# Reading a nanobody interface on the protease Prp

The target is Prp, a bacterial cysteine protease involved in ribosomal processing. The site lies where a helix runs through a short loop into a strand, and the binder is a nanobody of 126 residues.

Target sequence: MIRVEITRGRIKVNGHAGAGAKGSDPVCAAVSTLAWTLIYGISEVIGIEVTILREAKGELEAVWKNDNSREELVLVETVCGSLREIAKKNPKRIIMNDECAS

Starting nanobody: EVQLVESGGGLVQPGGSLRLSCAASGRTSRLRVMAWFRQAPGQEREFVAGIIVSSGTTLYADSVRGRFTNSRDNSKNTLYLQMNSLRAEDTAVYYCAAVSVILAEGWDRPENYRYWGQGTLVTVSS

Structure prediction before any mutation:
């Protein structure tokens, strides 16, 4: 079971054990890819400082100060929408709590 | 799209000194942590030293503490590693690494760094 929490200013993903290292779980890989897309989009492309609070096997948590920019909103909503679609297709494997929808 | 280029490696006798440089170019304003790793043949990459770009806070591996000094010239976007009292076990390829996020933990884990240089060889031998 993968748990995804996403808001403007925070993402937390639990339960993606071995995500990429052992590499045969496409749902886990998709969730992981989207989470890091959000993190590096915020940090490198937009330039908002992101802190990785926890990154371990099966755990990822990152925070940033939401600057209320349109760029941050567009990216967060885009990643939320993609994660929501994956969760719909995998209801026994993903629990999503998103507070990024307006 | 950050490029890192190391320089300053070479052959040195035990007890000698070397200064390594890592020049960063590209979108360097977003870098938050820079670090040195090293890899001897047949070994995994080993953390040597790290620095938080904004504060200058540094962390050292126990094996190099007191002998190596990590520093950064913000005006040149260049990370330096001053290596003193070199020993044969310091022989390795030294890599510069960088990432655009703050790491609350895991400075010593290579997988937490996104950008890597090609490395510079340091040989400590008689």
């Amino acid at each position: 079971m993968i748990r995804v929490e996403i808001t403007r200013g925070r993402i937390k993903v639990n339960g993606h054990a071995g995500a990429g290292a052992k590499g045969s779980d496409p749902v886990c890989a998709a969730v992981s890819t989207l989470a890091w897309t959000l993190i590096y989009g915020i940090s490198e492309v937009i330039g908002i400082e992101v802190t990785i609070l926890r990154e371990a096997k099966g755990e990822l948590e990152a925070v940033w100060k939401n600057d209320n920019s349109r760029e941050e909103l567009v990216l967060v909503e885009t990643v939320c929408g993609s994660l929501r679609e994956i969760a719909k297709k995998n209801p026994k494997r993903i629990i999503m709590n998103d507070e990024c929808a307006s | 799209e950050v490029q890192l280029v190391e320089s300053g490696g070479g052959l040195v006798q035990p007890g000698g000194s070397l200064r390594l440089s890592c020049a960063a170019s590209g979108r360097t304003s977003r870098l938050r942590v820079m670090a040195w790793f090293r890899q001897a043949p047949g070994q995994e990459r080993e953390f040597v030293a790290g620095i938080i770009v904004s504060s200058g806070t540094t962390l050292y591996a126990d094996s190099v503490r007191g002998r190596f000094t990590n520093s950064r010239d913000n005006s040149k976007n260049t990370l330096y590693l001053q290596m003193n009292s070199l020993r044969a076990e310091d022989t390795a390829v030294y890599y510069c690494a960088a990432v655009s996020v703050i790491l609350a933990e895991g400075w010593d884990r290579p997988e937490n760094y996104r950008y890597w240089g090609q490395g510079t060889l340091v040989t400590v031998s008689s």

Residues are numbered sequentially along each chain, not by an antibody scheme. On the target, the helix includes W36, I39, Y40 and S43 to I46, the loop spans G47 to V50, and the strand spans T51 to E55. The nanobody approaches with CDR1 (positions 27, 30 and 32) and CDR3 (including 100 to 104, 109, 114 and 115).

All structures and binding changes here are computed predictions, not measurements. Each candidate is built from and compared with the reference, the best design so far, which changes only when a candidate improves on it.

## CDR3 along the strand and helix

If the binder carried V101Y and R109N, would it lose grip on the target? No, its predicted grip stays about the same. V101 rests against the target's V50 and I52, and the larger tyrosine also reaches W36 and I39. Meanwhile, asparagine gives up R109's salt bridge and backbone hydrogen bond to the target's E55. A gain may offset a loss, or neither may matter much.

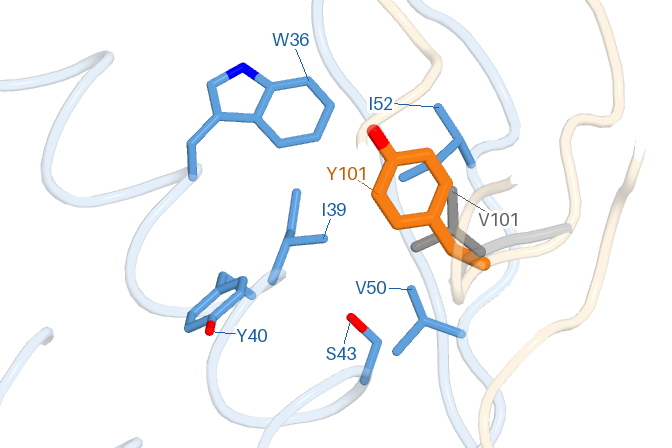
V101Y near the target's W36, I39, V50 and I52, with the old side chain gray, the new one orange and target residues blue. Only one of the repeated predictions is pictured each time, with dashes for its possible hydrogen bonds; the discussion ignores those that don't recur across predictions.

Is a variant with V101D and R109T worth synthesizing for tighter binding? No, it is predicted to bind far worse. No reliable bound structure emerges, so its contacts are unknown. Putting a charged aspartate against the target's hydrophobic V50 and I52 is plausibly costly, though R109's salt bridge is removed at the same time.

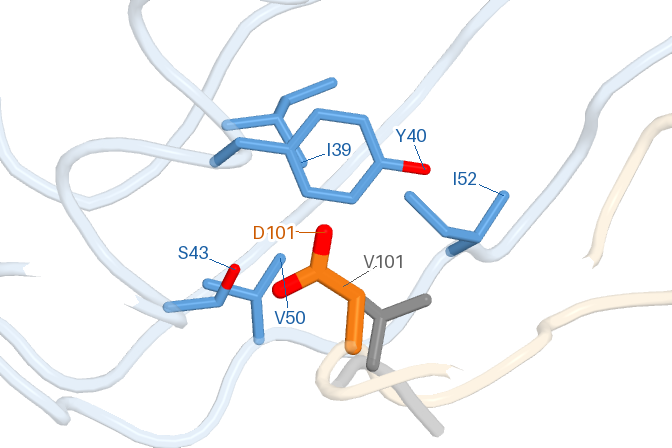
V101D laid onto the earlier design's pose, near the target's I39, V50 and I52.

Had I102L been chosen, would the binder hold on more firmly? No, about as firmly as before, by prediction. Like isoleucine, leucine lies against the target's E49 and T51 while its backbone hydrogen-bonds to those of V50 and I52. This strand-like pairing seems to accept either hydrophobic shape.

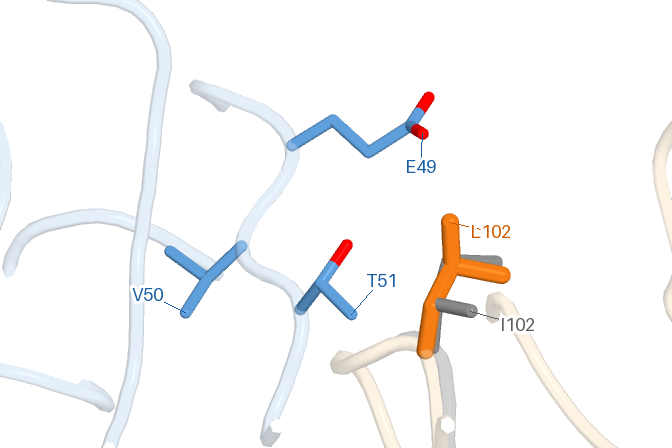
I102L beside the target's E49, V50 and T51.

Were the binder to carry R114K, how would it fare? It is expected to be on par with the reference. Lysine keeps the arginine's contact with Y40 on the target's helix and adds a salt bridge to E44. The new pairing brings no evident benefit, perhaps because surface charges are already well served by water.

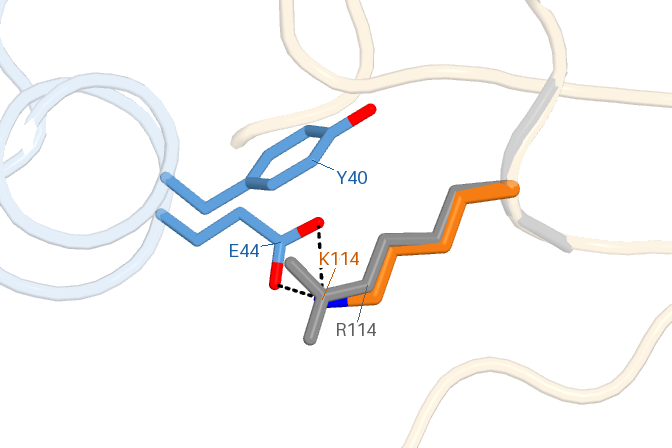
R114K beside the target's Y40 and E44.

Would L103I together with Y115F loosen the binder's grip? Yes, the prediction is a looser grip. In the reference, L103 touches the target's I52 and Y115 hydrogen-bonds to E44. Phenylalanine lacks the hydroxyl for that bond, and isoleucine branches closer to the backbone. The candidate's placement is uncertain, and either change could be responsible.

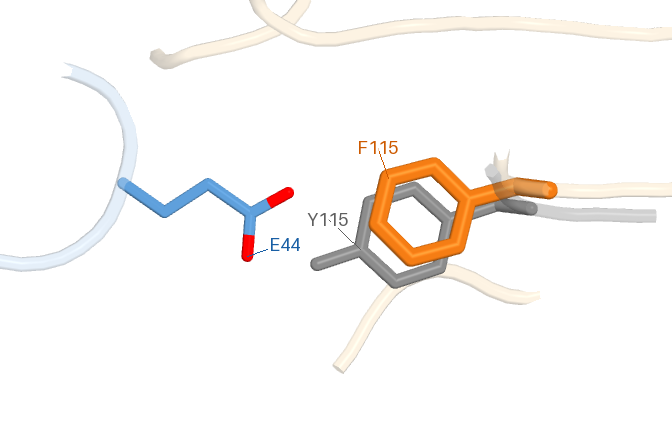
Y115F beside the target's E44.

## Both CDRs around the helix end and loop

Is the variant with R30E and R32Y worth making? No, its computed binding is far worse. In the reference, R30 hydrogen-bonds to the backbone of the target's E44 and I46, and R32 leans on E49. The candidate finds no convincing arrangement on Prp. Removing positive charge and adding a glutamate probably suits this acidic surface poorly.

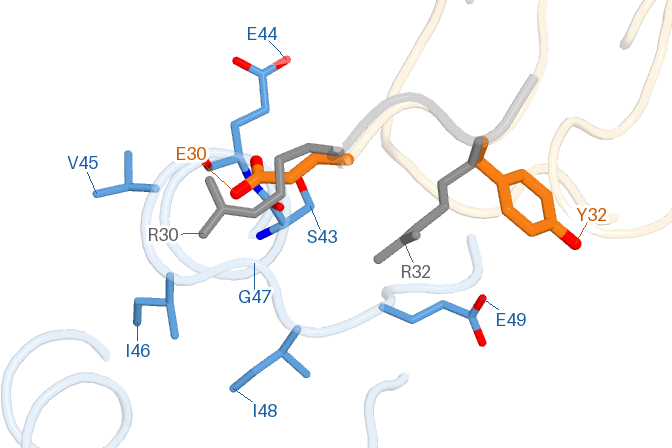
R30E and R32Y laid onto the earlier design's pose, near the target's S43 to E49.

With I102T, would the binder hold the target more firmly? No, less firmly, according to the prediction. Threonine is branched like isoleucine but smaller and polar, so it may cover the target's E49 and T51 less well. That remains an inference, since the modelled complex is too uncertain to read.

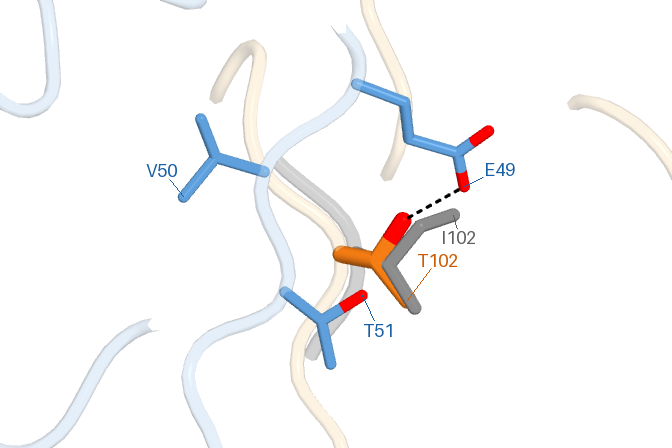
I102T beside the target's E49, V50 and T51.

How would a binder with R30Y and L103R compare? It is predicted to do better, and it becomes the reference. Tyrosine trades R30's backbone hydrogen bonds for one to the target's V45 and lies across E44, V45 and G47. R103 keeps leucine's contact with I52 and adds a salt bridge to E55, a natural use of arginine's long stem and charged tip. The binder's V101 loses touch with V50, and R114 with Y40. The gain belongs to the pair, as neither replacement is tested alone here.

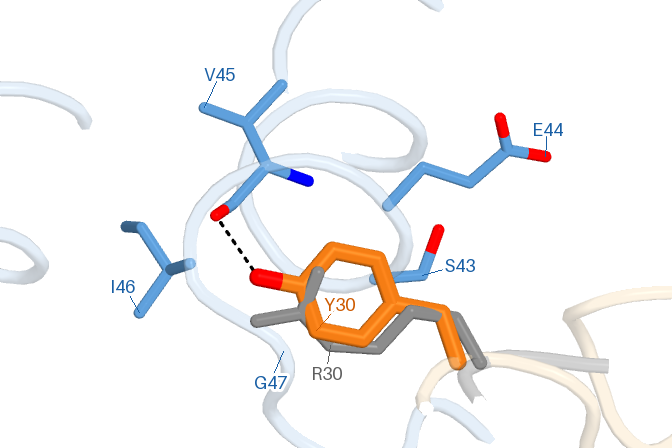
R30Y beside the target's S43 to G47.

If Y30H were made next, would the binder lose grip? No, its modelled grip tightens, and H30 is carried forward with R103. The smaller ring gives up tyrosine's spread over the target's V45 and G47 and hydrogen-bonds to the E44 side chain. The binder's R27 now reaches the backbone of V45, and S100 settles against S43. Histidine may help both through its own bond and by leaving its neighbours room.

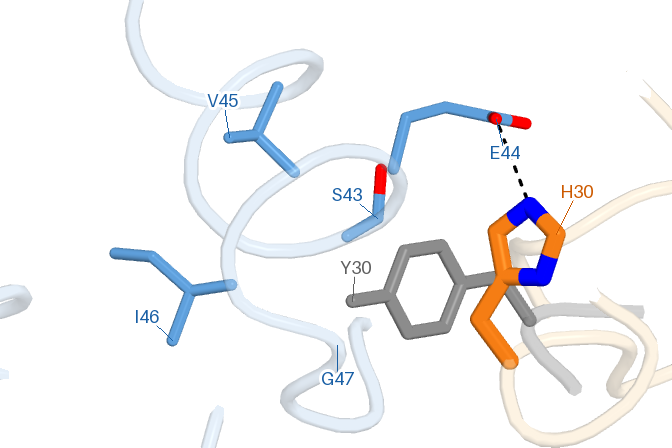
Y30H beside the target's S43 to G47.

Are H30R and R103I worth synthesizing together? No, the expected binding is far worse. Arginine at 30 bonds to the backbone of the target's E44 instead of its side chain, and the binder's R27 loses its bonds to E44 and V45. Isoleucine at 103 only grazes I52 and cannot pair with E55. Contacts regained by the binder's V101 and R109 do not appear to make up for this.

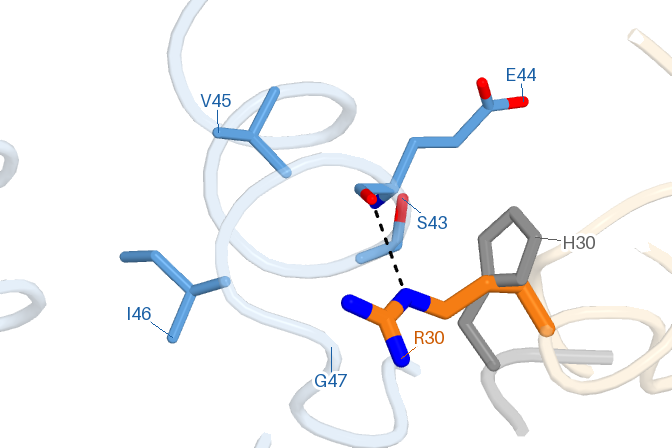
H30R beside the target's S43 to G47.

Had V101A been chosen, would the hold be firmer? No, it is predicted to be far weaker. Valine sits against the target's I52, and alanine may leave a gap there, although no dependable pose is available to confirm it. Together with the tyrosine and aspartate candidates, this suggests that position 101 needs hydrophobic bulk.

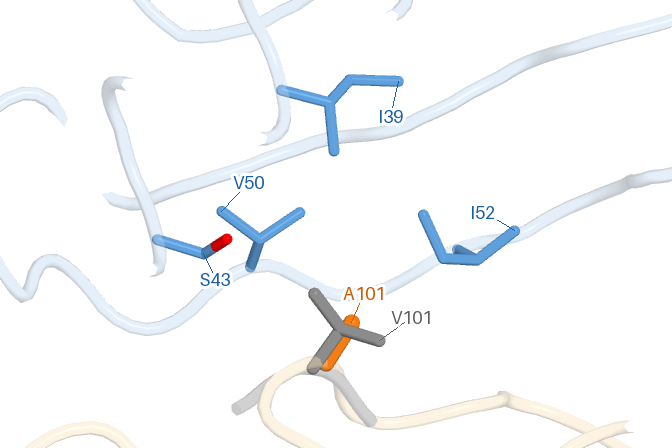
V101A near the target's I39, S43, V50 and I52.

Were the binder to carry I102S and Y115F, how would it fare? Far worse than the reference, by prediction. Serine keeps the backbone pairing with the target's V50 and I52, but swaps isoleucine's packing on E49 and T51 for a hydrogen bond to E49. F115 touches E44 but cannot hydrogen-bond to it. The binder's A104 and R32 also lose their bonds to the target's backbone. The pair shares the result, though the threonine candidate already suggests that small polar residues suit 102 poorly.

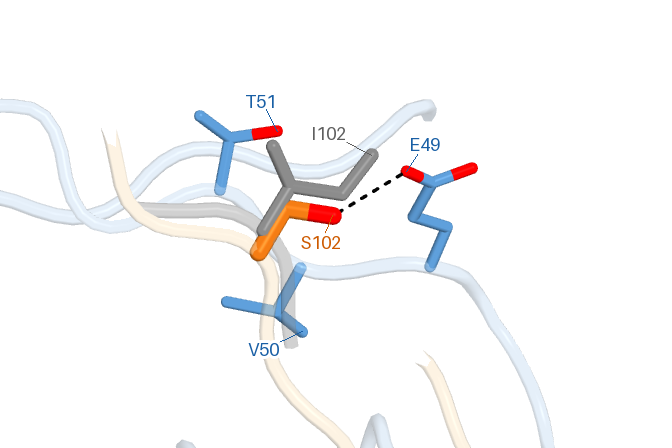
I102S beside the target's E49, V50 and T51.

Would R32T with Y115S cost the binder its grip? Yes, the computed grip loosens greatly. R32 hydrogen-bonds to the backbone of the target's G47 and rests on E49, whereas threonine hardly reaches E49. Serine retains a hydroxyl at 115 but makes no lasting contact in place of tyrosine's bond to E44. Both side chains are probably too short, and their separate costs are unknown.

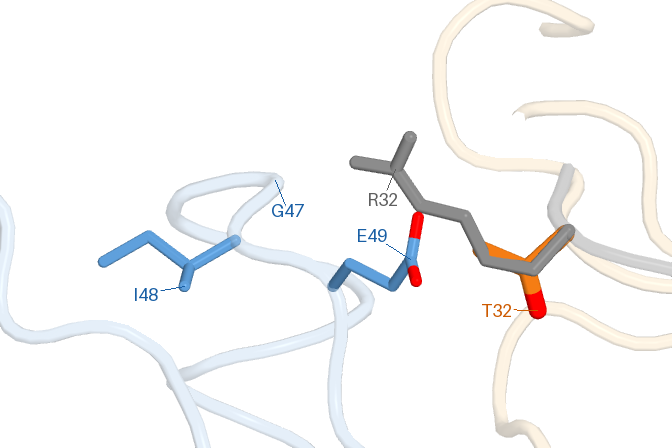
R32T beside the target's G47, I48 and E49.

## Side chains facing the helix and strand

Is S100A worth synthesizing for tighter binding? Yes, it is predicted to bind better, and it joins H30 and R103 in the reference. Alanine keeps serine's contact with the target's S43 and E44 but drops the hydrogen bond to E44, so the contacts alone do not explain the gain. Possibly the hydroxyl costs more to strip of water than its bond repays.

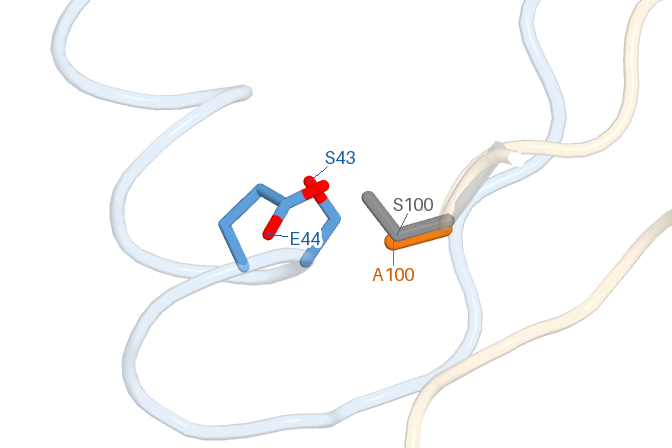
S100A beside the target's S43 and E44.

Had H30Y been chosen now, would the binder hold more firmly? No, less firmly in the prediction. Tyrosine spreads from the target's E44 to G47 and bonds to the backbone of V45 and I46, but histidine's bond to the E44 side chain is gone. The binder's R27, A100 and R114 each lose a contact with the helix. This agrees with the earlier comparison at position 30: touching more of the target need not help.

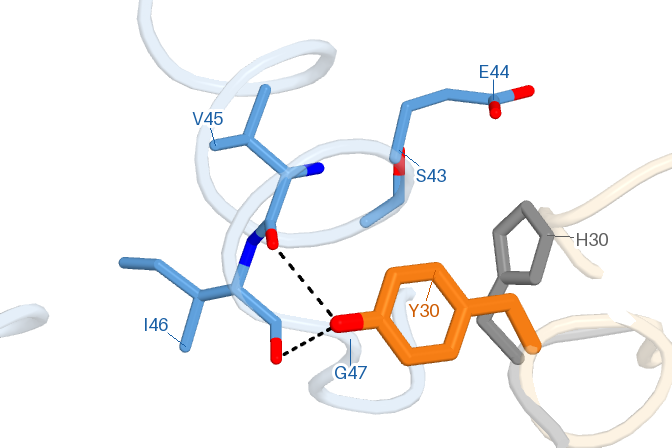
H30Y beside the target's S43 to G47.

How would H30Y fare alongside E111S? The pair is expected to do worse than the reference. Tyrosine again trades the bond to the target's E44 side chain for backbone bonds. Position 111, in the binder's CDR3, has no persistent target contact as either residue, and removing its charge does not rescue the candidate.

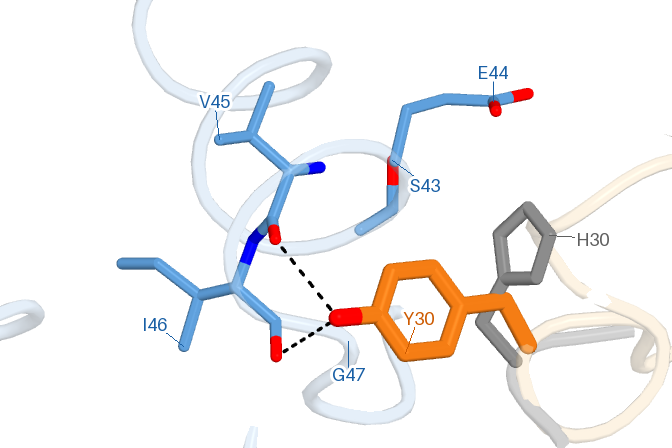
H30Y near the target's S43 to G47, in the candidate that also carries E111S.

If R27L were made, would the binder lose grip? Yes, its modelled grip loosens. R27 donates hydrogen bonds to the backbone of the target's E44 and V45, where a helix end typically offers free carbonyl oxygens. Leucine cannot do this and makes no stable contact. The binder's H30 also shifts from the E44 side chain to its backbone, suggesting that these neighbours depend on each other.

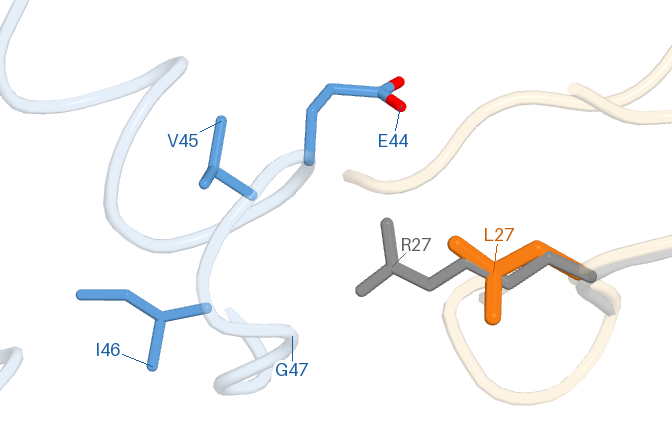
R27L near the target's E44 to G47.

Is a variant with R27K and I102M worth making? No, it is predicted to bind far worse, with no trustworthy pose. Lysine keeps the charge but may not reproduce arginine's bonds to the target's helix end. Methionine is hydrophobic but more flexible than the isoleucine lying on E49 and T51. Either replacement, or both, could account for the loss.

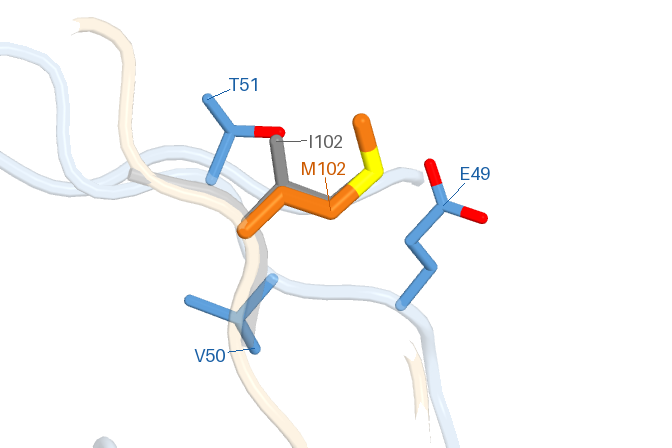
I102M beside the target's E49, V50 and T51.

## What Prp asks of a binder

The best design differs from the start by R30H, S100A and L103R. It is predicted to bind far better than the starting nanobody, with a confidently modelled interface.

Final nanobody: EVQLVESGGGLVQPGGSLRLSCAASGRTSHLRVMAWFRQAPGQEREFVAGIIVSSGTTLYADSVRGRFTNSRDNSKNTLYLQMNSLRAEDTAVYYCAAVAVIRAEGWDRPENYRYWGQGTLVTVSS

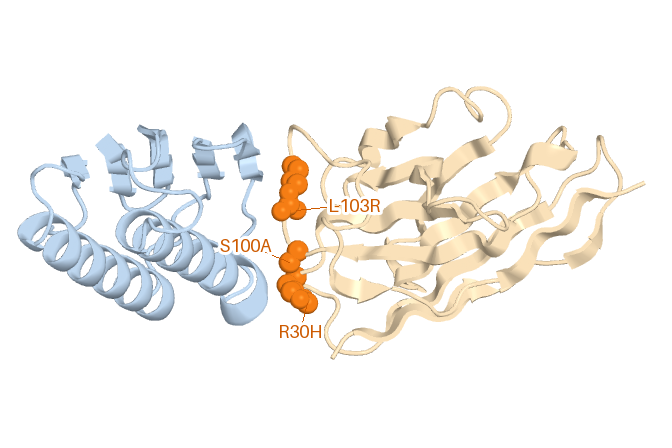
The final complex, with the target pale blue, the binder pale orange and side chains that differ from the start as orange spheres.

Along the target's loop and strand, the predictions favor backbone pairing from binder positions 102 and 104, supported by hydrophobic side chains. Position 101 suits valine against I52 and may accept tyrosine, while 102 suits isoleucine or leucine. Arginine at 103 can touch I52 and pair with E55, though its benefit is seen only alongside another replacement.

Around the helix, the target's E44 is the hub. The predictions favor R27 for the backbone at the helix end, histidine over tyrosine at 30, and alanine over serine at 100. Arginine and lysine look equivalent at 114. Y115, bonding to E44, and R32, reaching the loop, seem worth keeping, although each is changed only in pairs.

The predictions discourage shrinking 101, putting small polar residues at 102 and replacing R27 with leucine. Less certainly, they also discourage acidic residues at 30 or 101. Above all, an added contact is no guarantee of better predicted binding on this surface, where a side chain's effect on its neighbours seems to count as well.